Client: The target is a helix-turn-helix transcriptional regulator from Pseudomonas: MKNNQCKAARALLGWSQTDLARESKASQRTIKNFEAGRVEPRQLTLLALIGAFERQGVVMLASGGVDFAAGRVEEGGEL

The starting binder is a nanobody, numbered sequentially along its chain: QVQLVESGGGLVQPGGSLRLSCAASGFTLRNHIVSWVRQAPGEGFEWVSSIFRGGYVLDGDSAKGRFTTSRDDAKNTLYLQMSNLQPEDTGVYYCATDLNGYDLLSADSWGQGTQVTVSS

Predicted starting complex, target first:
Amino acid sequence: MKNNQCKAARALLGWSQTDLARESKASQRTIKNFEAGRVEPRQLTLLALIGAFERQGVVMLASGGVDFAAGRVEEGGEL
Amino acid sequence: QVQLVESGGGLVQPGGSLRLSCAASGFTLRNHIVSWVRQAPGEGFEWVSSIFRGGYVLDGDSAKGRFTTSRDDAKNTLYLQMSNLQPEDTGVYYCATDLNGYDLLSADSWGQGTQVTVSS
Repeated sequence: MKNNQCKAARALLGWSQTDLARESKASQRTIKNFEAGRVEPRQLTLLALIGAFERQGVVMLASGGVDFAAGRVEEGGEL
Repeated sequence: QVQLVESGGGLVQPGGSLRLSCAASGFTLRNHIVSWVRQAPGEGFEWVSSIFRGGYVLDGDSAKGRFTTSRDDAKNTLYLQMSNLQPEDTGVYYCATDLNGYDLLSADSWGQGTQVTVSS
């Protein structure tokens, strides 16, 4: 997941960085620095962030975007 | 009666390849975050990779460049294609559902594991 995907996923959910921190258990400072492009988080941190988004139905696209998933990714070709 | 059953482990020489399978029953894998986790003898668990509901794959450091994680929805099965295996890859490989970030004990379901042994 890229930093801009993280910003976009939060925007789809109407979440603040604090909301994402609460839902992922990642620190808000880590999220702030990641979205600003200052750091690349560890892969386990990315697992936690993406997991939080997917529990709310937001998926990372292989193309580098984000969307709401209806659970039909491989049938429709679009999320 | 949710079940995960790993298979495809075995003994291989260094540089060899294996494909592990994780067959799910009682639920649909595509609706979950599904992960590979491994445990070397006498050590703790190590996260290997995850496939997310949308099909996005995230690899741990041990998997990058050598292992490929995939899901076959028609067979309700998760795969781990391992290549260029080394002795440090020896361990029991598990699949697990809905692993929550840093807490490897947070998974909702675990398989019984399949043994991979890399030895010359």

How does it sit?

Consultant: All structures and binding changes here are a model's predictions rather than observations. The binder lies mainly against the target helix running from Gln43 to Arg55. Its framework Trp47 and CDR2 residues Phe52 and Leu58 surround target Leu47. Binder Arg53 hydrogen-bonds to target Glu54, binder Asp59 to target Gln43, and Tyr102 in CDR3 to target Thr45. Each candidate is compared with the parent sequence, the best design so far.

Client: Binder Asn100, in CDR3, grazes target Lys25. What about Asn100 to Asp?

Consultant: The calculation sees essentially no difference, so the parent sequence stays. Asp100 forms a salt bridge with Lys25, perhaps offset by the cost of taking water away from both charges.

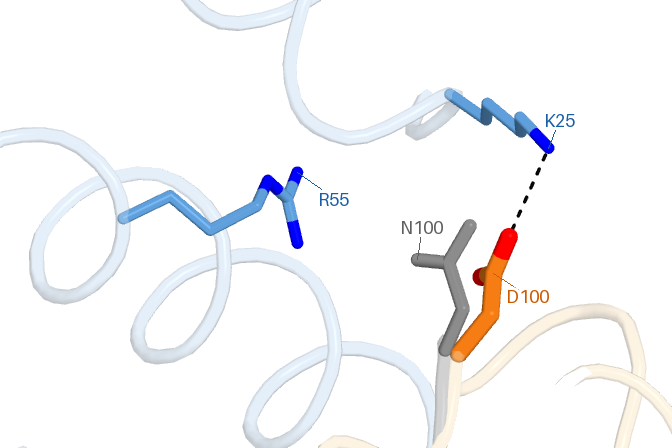
Asn100 to Asp near target Lys25 and Arg55, with the old side chain gray, the new one orange and target residues blue. Dashes in these pictures mark polar contacts in a single prediction; the text follows the consensus of the predictions, so the two can differ.

Client: Suppose Asn100 to Gly is paired with Gly54 to Ala, in CDR2, where the glycine just brushes target Glu54 and Val59?

Consultant: The pair is expected to help and becomes the parent sequence. Ala54 rests against target Val59, while Gly100 lightly touches target Arg55. The added methyl may supply useful nonpolar contact, but neither change can be credited alone.

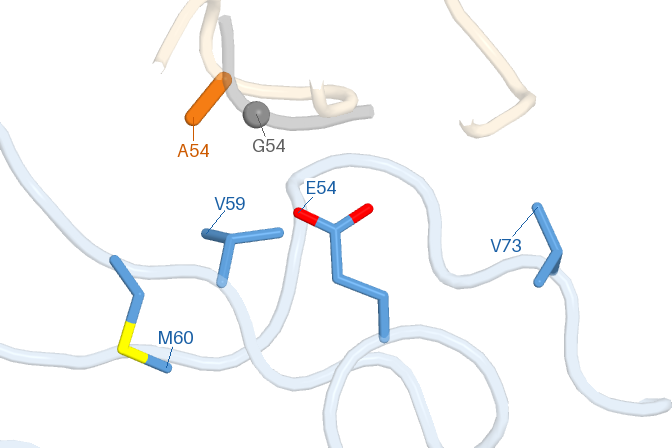
Gly54 to Ala beside target Glu54, Val59 and Met60.

Client: In CDR2, Ser50 skims target Leu47, and Phe52 lies against target Leu47, Ile50 and Glu54. How do Ser50 to Thr and Phe52 to Trp fare together?

Consultant: They underperform badly in silico, leaving no reliable binding pose. Both add bulk near Leu47, so crowding is plausible.

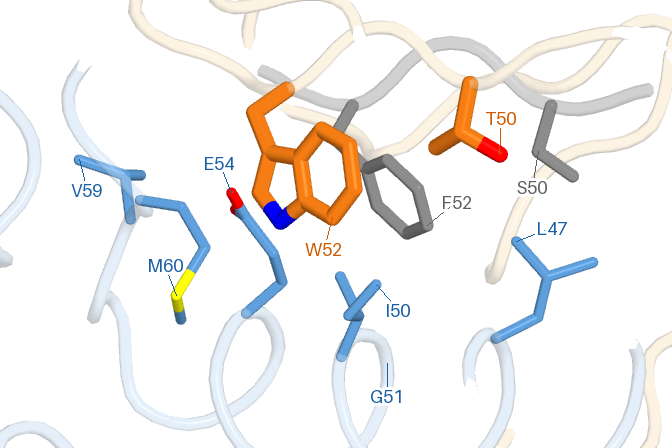
Ser50 to Thr and Phe52 to Trp by target Leu47, Ile50 and Glu54.

Client: Leu99, in CDR3, also leans on target Leu47. And Leu99 to Gln?

Consultant: That is disfavored by the calculation. Gln99 holds no stable contact. Binder Tyr102 loses target Ala26 and Leu44, and binder Ile33 loses target Glu54, although binder Tyr56 and Leu104 gain contacts. A polar side chain here may unsettle the loop.

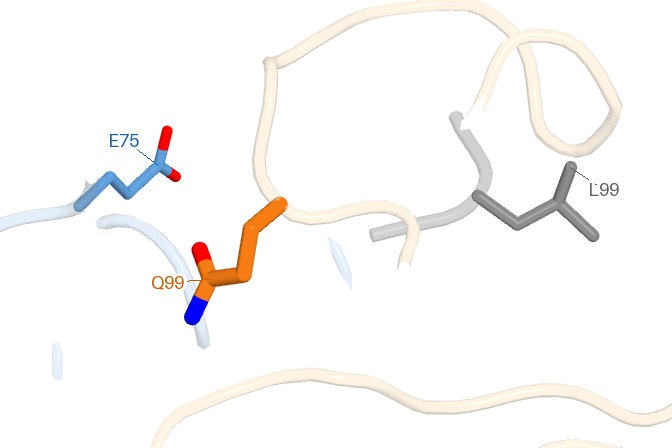
Leu99 to Gln, with target Glu75 drawn.

Client: Tyr102 touches target Lys25, Ala26, Leu44, Thr45 and Ala48, besides its hydrogen bond. What of Tyr102 to Ile with Ser50 to Glu, near target Leu47?

Consultant: Expect this candidate to hurt greatly; the model cannot place it with confidence. Isoleucine lacks the ring and hydroxyl, and glutamate brings charge to a greasy patch. Either could be responsible.

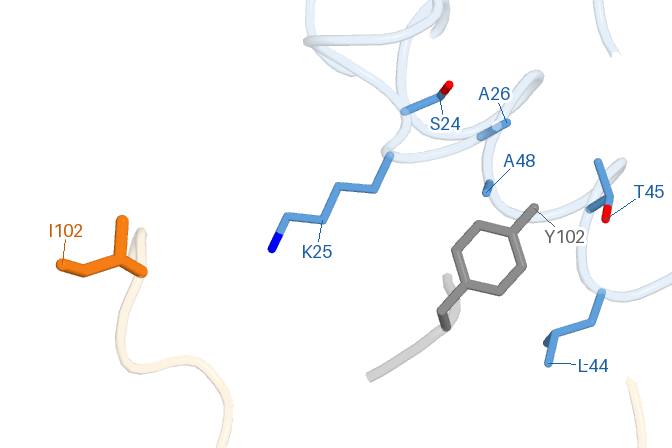
Tyr102 to Ile among target Lys25, Ala26, Leu44, Thr45 and Ala48.

Client: In the parent sequence, Arg53 has hydrogen bonds and a salt bridge with target Glu54 and touches target Val73. Leu58 contacts target Gln43, Leu46 and Leu47. What about Arg53 to Glu with Leu58 to Ile?

Consultant: The calculation strongly disfavors them and finds no dependable pose. Glu53 would probably repel target Glu54, though the altered branching at binder position 58 may matter too.

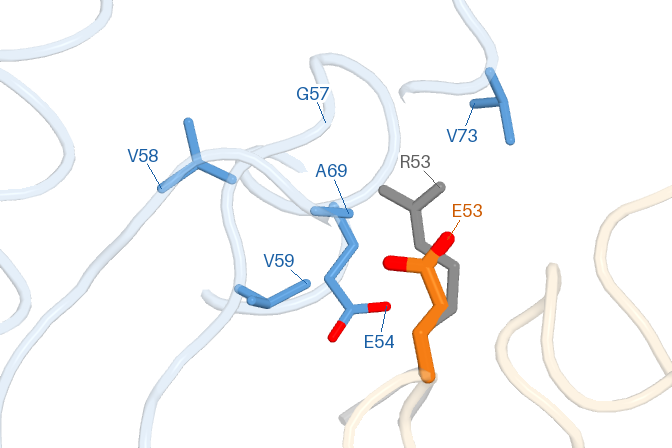
Arg53 to Glu near target Glu54, Val59 and Val73.

Client: And Leu58 to Ile with Phe52 to Gln, changing two residues that flank target Leu47?

Consultant: This candidate underperforms by a wide margin in silico, with no trustworthy pose. Losing the aromatic ring likely weakens the nonpolar core, but Ile58 again clouds the attribution.

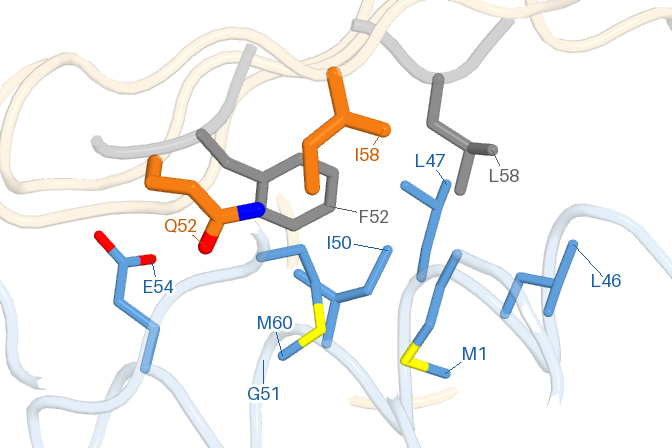
Phe52 to Gln and Leu58 to Ile around target Leu46, Leu47 and Ile50.

Client: Binder Asp59, in CDR2, bonds to target Gln43 through its backbone. What does Asp59 to Gly do?

Consultant: It is expected to hurt. The hydrogen bond survives, yet binder Tyr102 loses target Ala26 and Leu44. Glycine's flexibility might shift how the binder sits, though the local contacts offer no explanation.

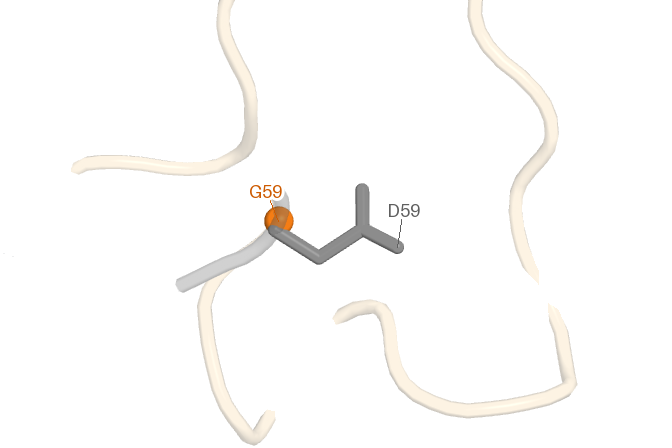
Asp59 to Gly, with no target residue near enough to draw.

Client: What about Phe52 to Glu alone, where the ring meets target Leu47, Ile50 and Glu54?

Consultant: It is heavily disfavored by the calculation, and no convincing pose emerges. A carboxylate presumably suits neither the two nonpolar neighbors nor the acidic one.

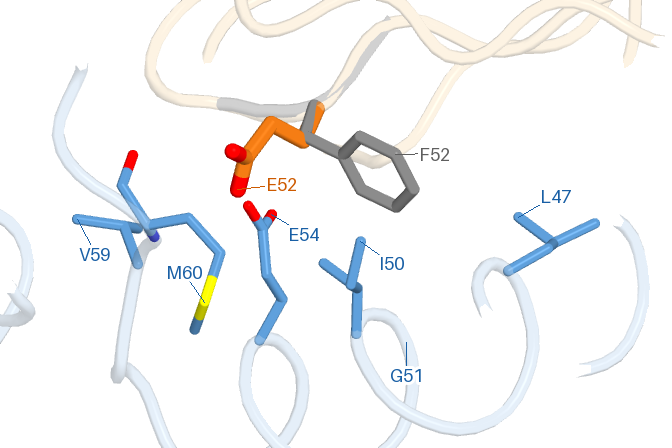
Phe52 to Glu facing target Leu47, Ile50 and Glu54.

Client: How about Leu99 to Ile, at that CDR3 contact with target Leu47?

Consultant: It outperforms in silico and joins the parent sequence. Ile99 only grazes Leu47, so direct contact doesn't explain the gain. A nonpolar side chain branched near the backbone may support the loop better.

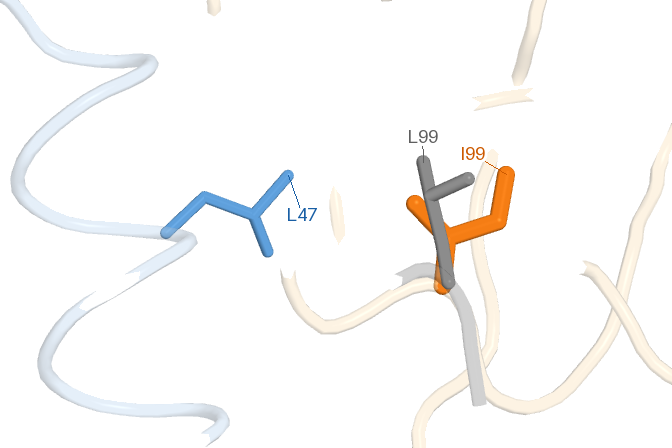
Leu99 to Ile next to target Leu47.

Client: And Phe52 to Trp by itself, against target Leu47, Ile50 and Glu54?

Consultant: That is expected to hurt severely, with no credible pose. Tryptophan alone could therefore account for the earlier result with Thr50. The site seems too snug for a larger ring.

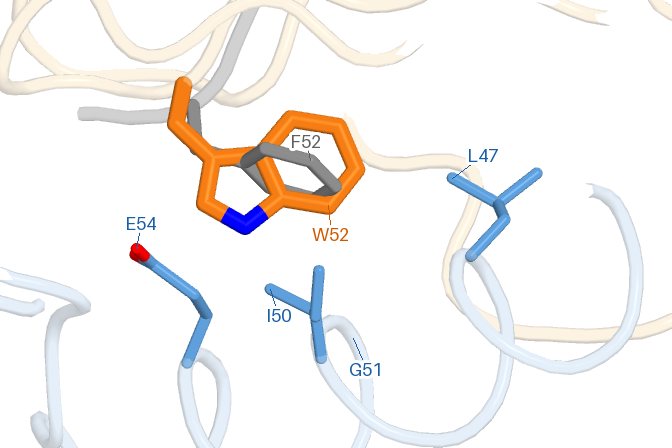
Phe52 to Trp against target Leu47, Ile50, Gly51 and Glu54.

Client: Tyr56, in CDR2, touches target Ile50 and hydrogen-bonds to the backbone of target Met1. Gly100's backbone now bonds to target Arg55. What of Tyr56 to Phe with Gly100 to Ile?

Consultant: The calculation disfavors the combination. Phe56 contacts target Ile50 and Met60, Ile100 lies against Arg55, and binder Ile33 picks up target Gly51. Both hydrogen bonds disappear, however, and the extra packing apparently fails to compensate.

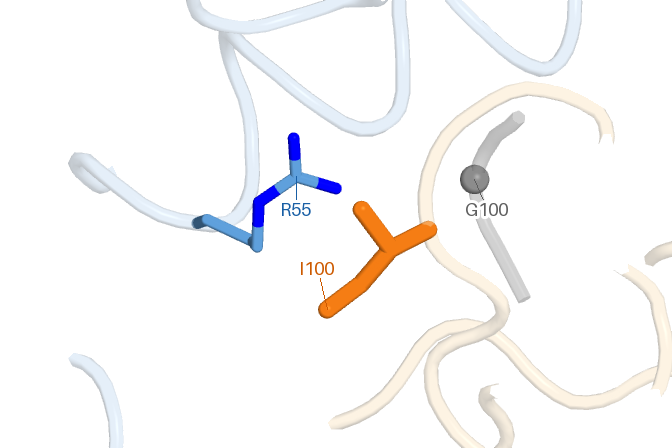
Gly100 to Ile beside target Arg55.

Client: Phe52 and Arg53 both meet target Glu54. What happens with Phe52 to Tyr and Arg53 to Leu?

Consultant: In silico they underperform drastically, and the pose becomes uncertain. Leucine cannot make the salt bridge, and tyrosine's hydroxyl may not fit; their effects can't be separated.

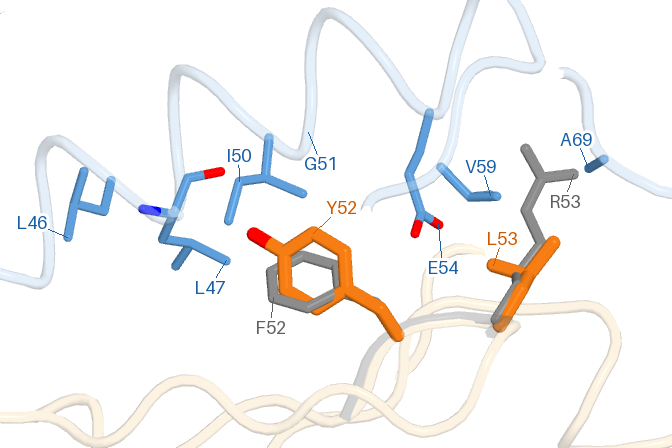
Phe52 to Tyr and Arg53 to Leu near target Leu47, Ile50 and Glu54.

Client: Take Tyr56 to Phe, by target Met1 and Ile50, with Tyr102 to Gly, by target Lys25, Leu44 and Thr45.

Consultant: This is expected to hurt a great deal. Phe56 keeps Ile50, but Gly102 makes no lasting contact, and binder Gly100 loses its bond to target Arg55. Removing Tyr102's broad footprint is the likelier cause, though it isn't isolated.

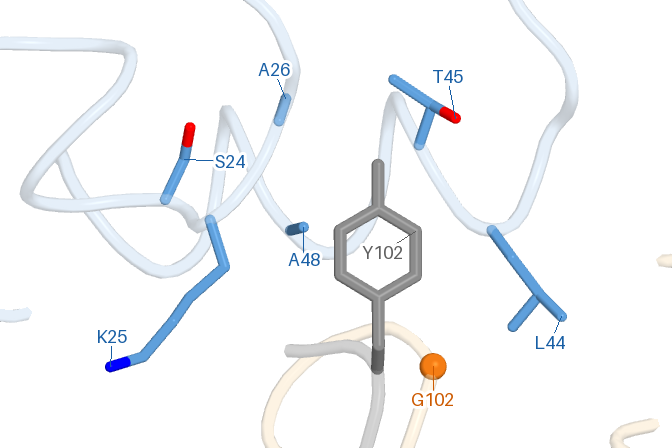
Tyr102 to Gly among target Lys25, Ala26, Leu44 and Thr45.

Client: Ser50 and Ile99 each brush target Leu47. What about Ser50 to Thr with Ile99 to Asn?

Consultant: The candidate is disfavored by the calculation. Thr50 settles against Leu47, but Asn99 has no persistent contact, and binder Tyr102 loses target Lys25, Ala26 and its bond to Thr45. The resemblance to Gln99 suggests that polarity there disturbs CDR3.

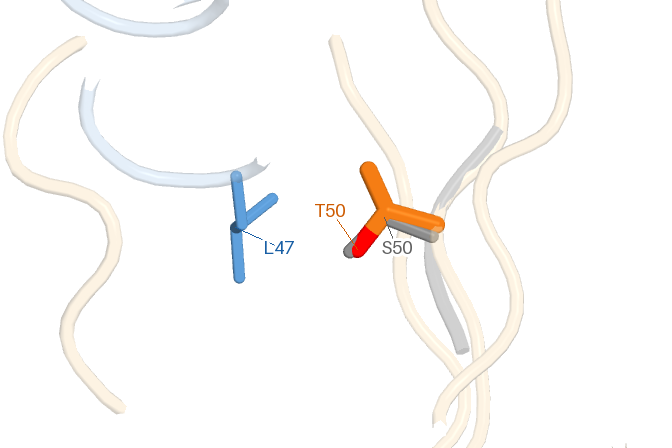
Ser50 to Thr beside target Leu47.

Client: And Gly100 to Asp alone, where the backbone bonds to target Arg55?

Consultant: It underperforms sharply in silico. The salt bridge to target Lys25 appears again, but the Arg55 bond goes, and binder Tyr102 loses packing against target Leu44 and Thr45. Aspartate only matched asparagine earlier, so glycine may permit a loop shape that neither readily adopts.

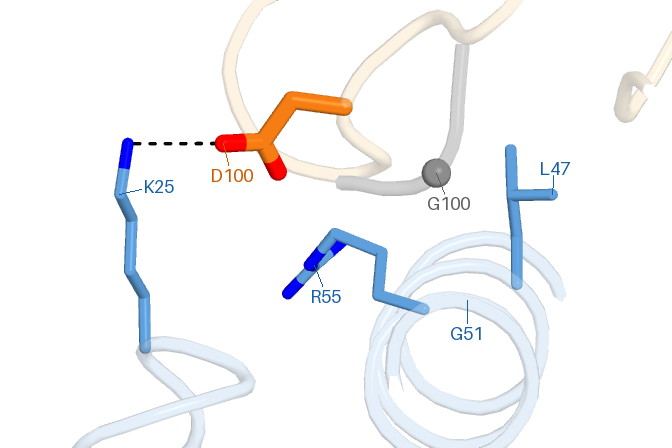
Gly100 to Asp with target Lys25 and Arg55.

Client: His32, in CDR1, has no regular target contact, while Tyr56 meets target Met1 and Ile50. How do His32 to Lys and Tyr56 to Leu fare?

Consultant: They are favored by the calculation and carried forward. Lys32 makes no regular contact either. Leu56 trades Met1 and Ile50 for target Met60, and binder Leu58 now reaches Ile50. Better nonpolar fit is a reasonable inference, but an indirect contribution from Lys32 remains possible.

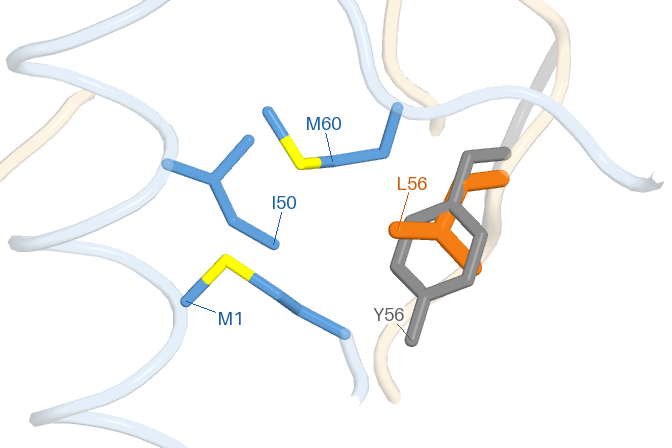
Tyr56 to Leu near target Met1, Ile50 and Met60.

Client: Which design comes out best overall?

Consultant: That last candidate, combining His32 to Lys, Gly54 to Ala, Tyr56 to Leu, Leu99 to Ile and Asn100 to Gly. It far outperforms the start in silico, with a confidently predicted interface.

Its sequence is: QVQLVESGGGLVQPGGSLRLSCAASGFTLRNKIVSWVRQAPGEGFEWVSSIFRAGLVLDGDSAKGRFTTSRDDAKNTLYLQMSNLQPEDTGVYYCATDIGGYDLLSADSWGQGTQVTVSS

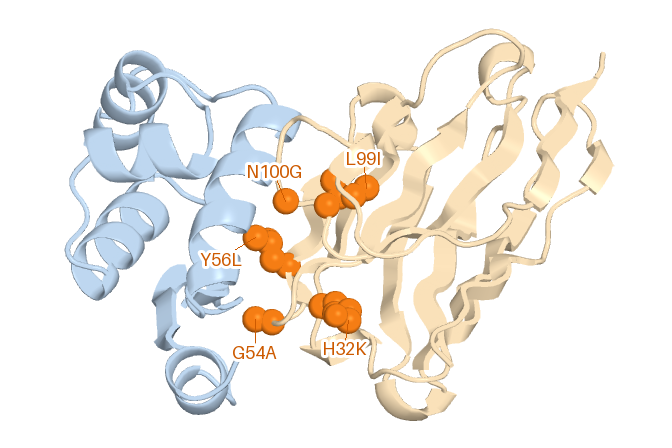
The whole final complex, target pale blue and binder pale orange, with side chains that differ from the start as orange spheres.

Client: So what does this target want from a binder?

Consultant: The predictions favor nonpolar cover over target Leu47 and Ile50, supplied by binder Trp47, Phe52 and Leu58, with Ala54 and Leu56 extending it to target Val59 and Met60. They favor keeping positively charged Arg53 opposite target Glu54, and Asp59 at the backbone contact with target Gln43. In CDR3, they prefer nonpolar Ile99, glycine at 100 near target Arg55, and Tyr102's ring and hydroxyl against target Leu44 and Thr45.

They argue against enlarging or charging binder Phe52, putting polar residues at 99 or glycine at 59, and gaining a salt bridge to target Lys25 at the expense of Tyr102's packing.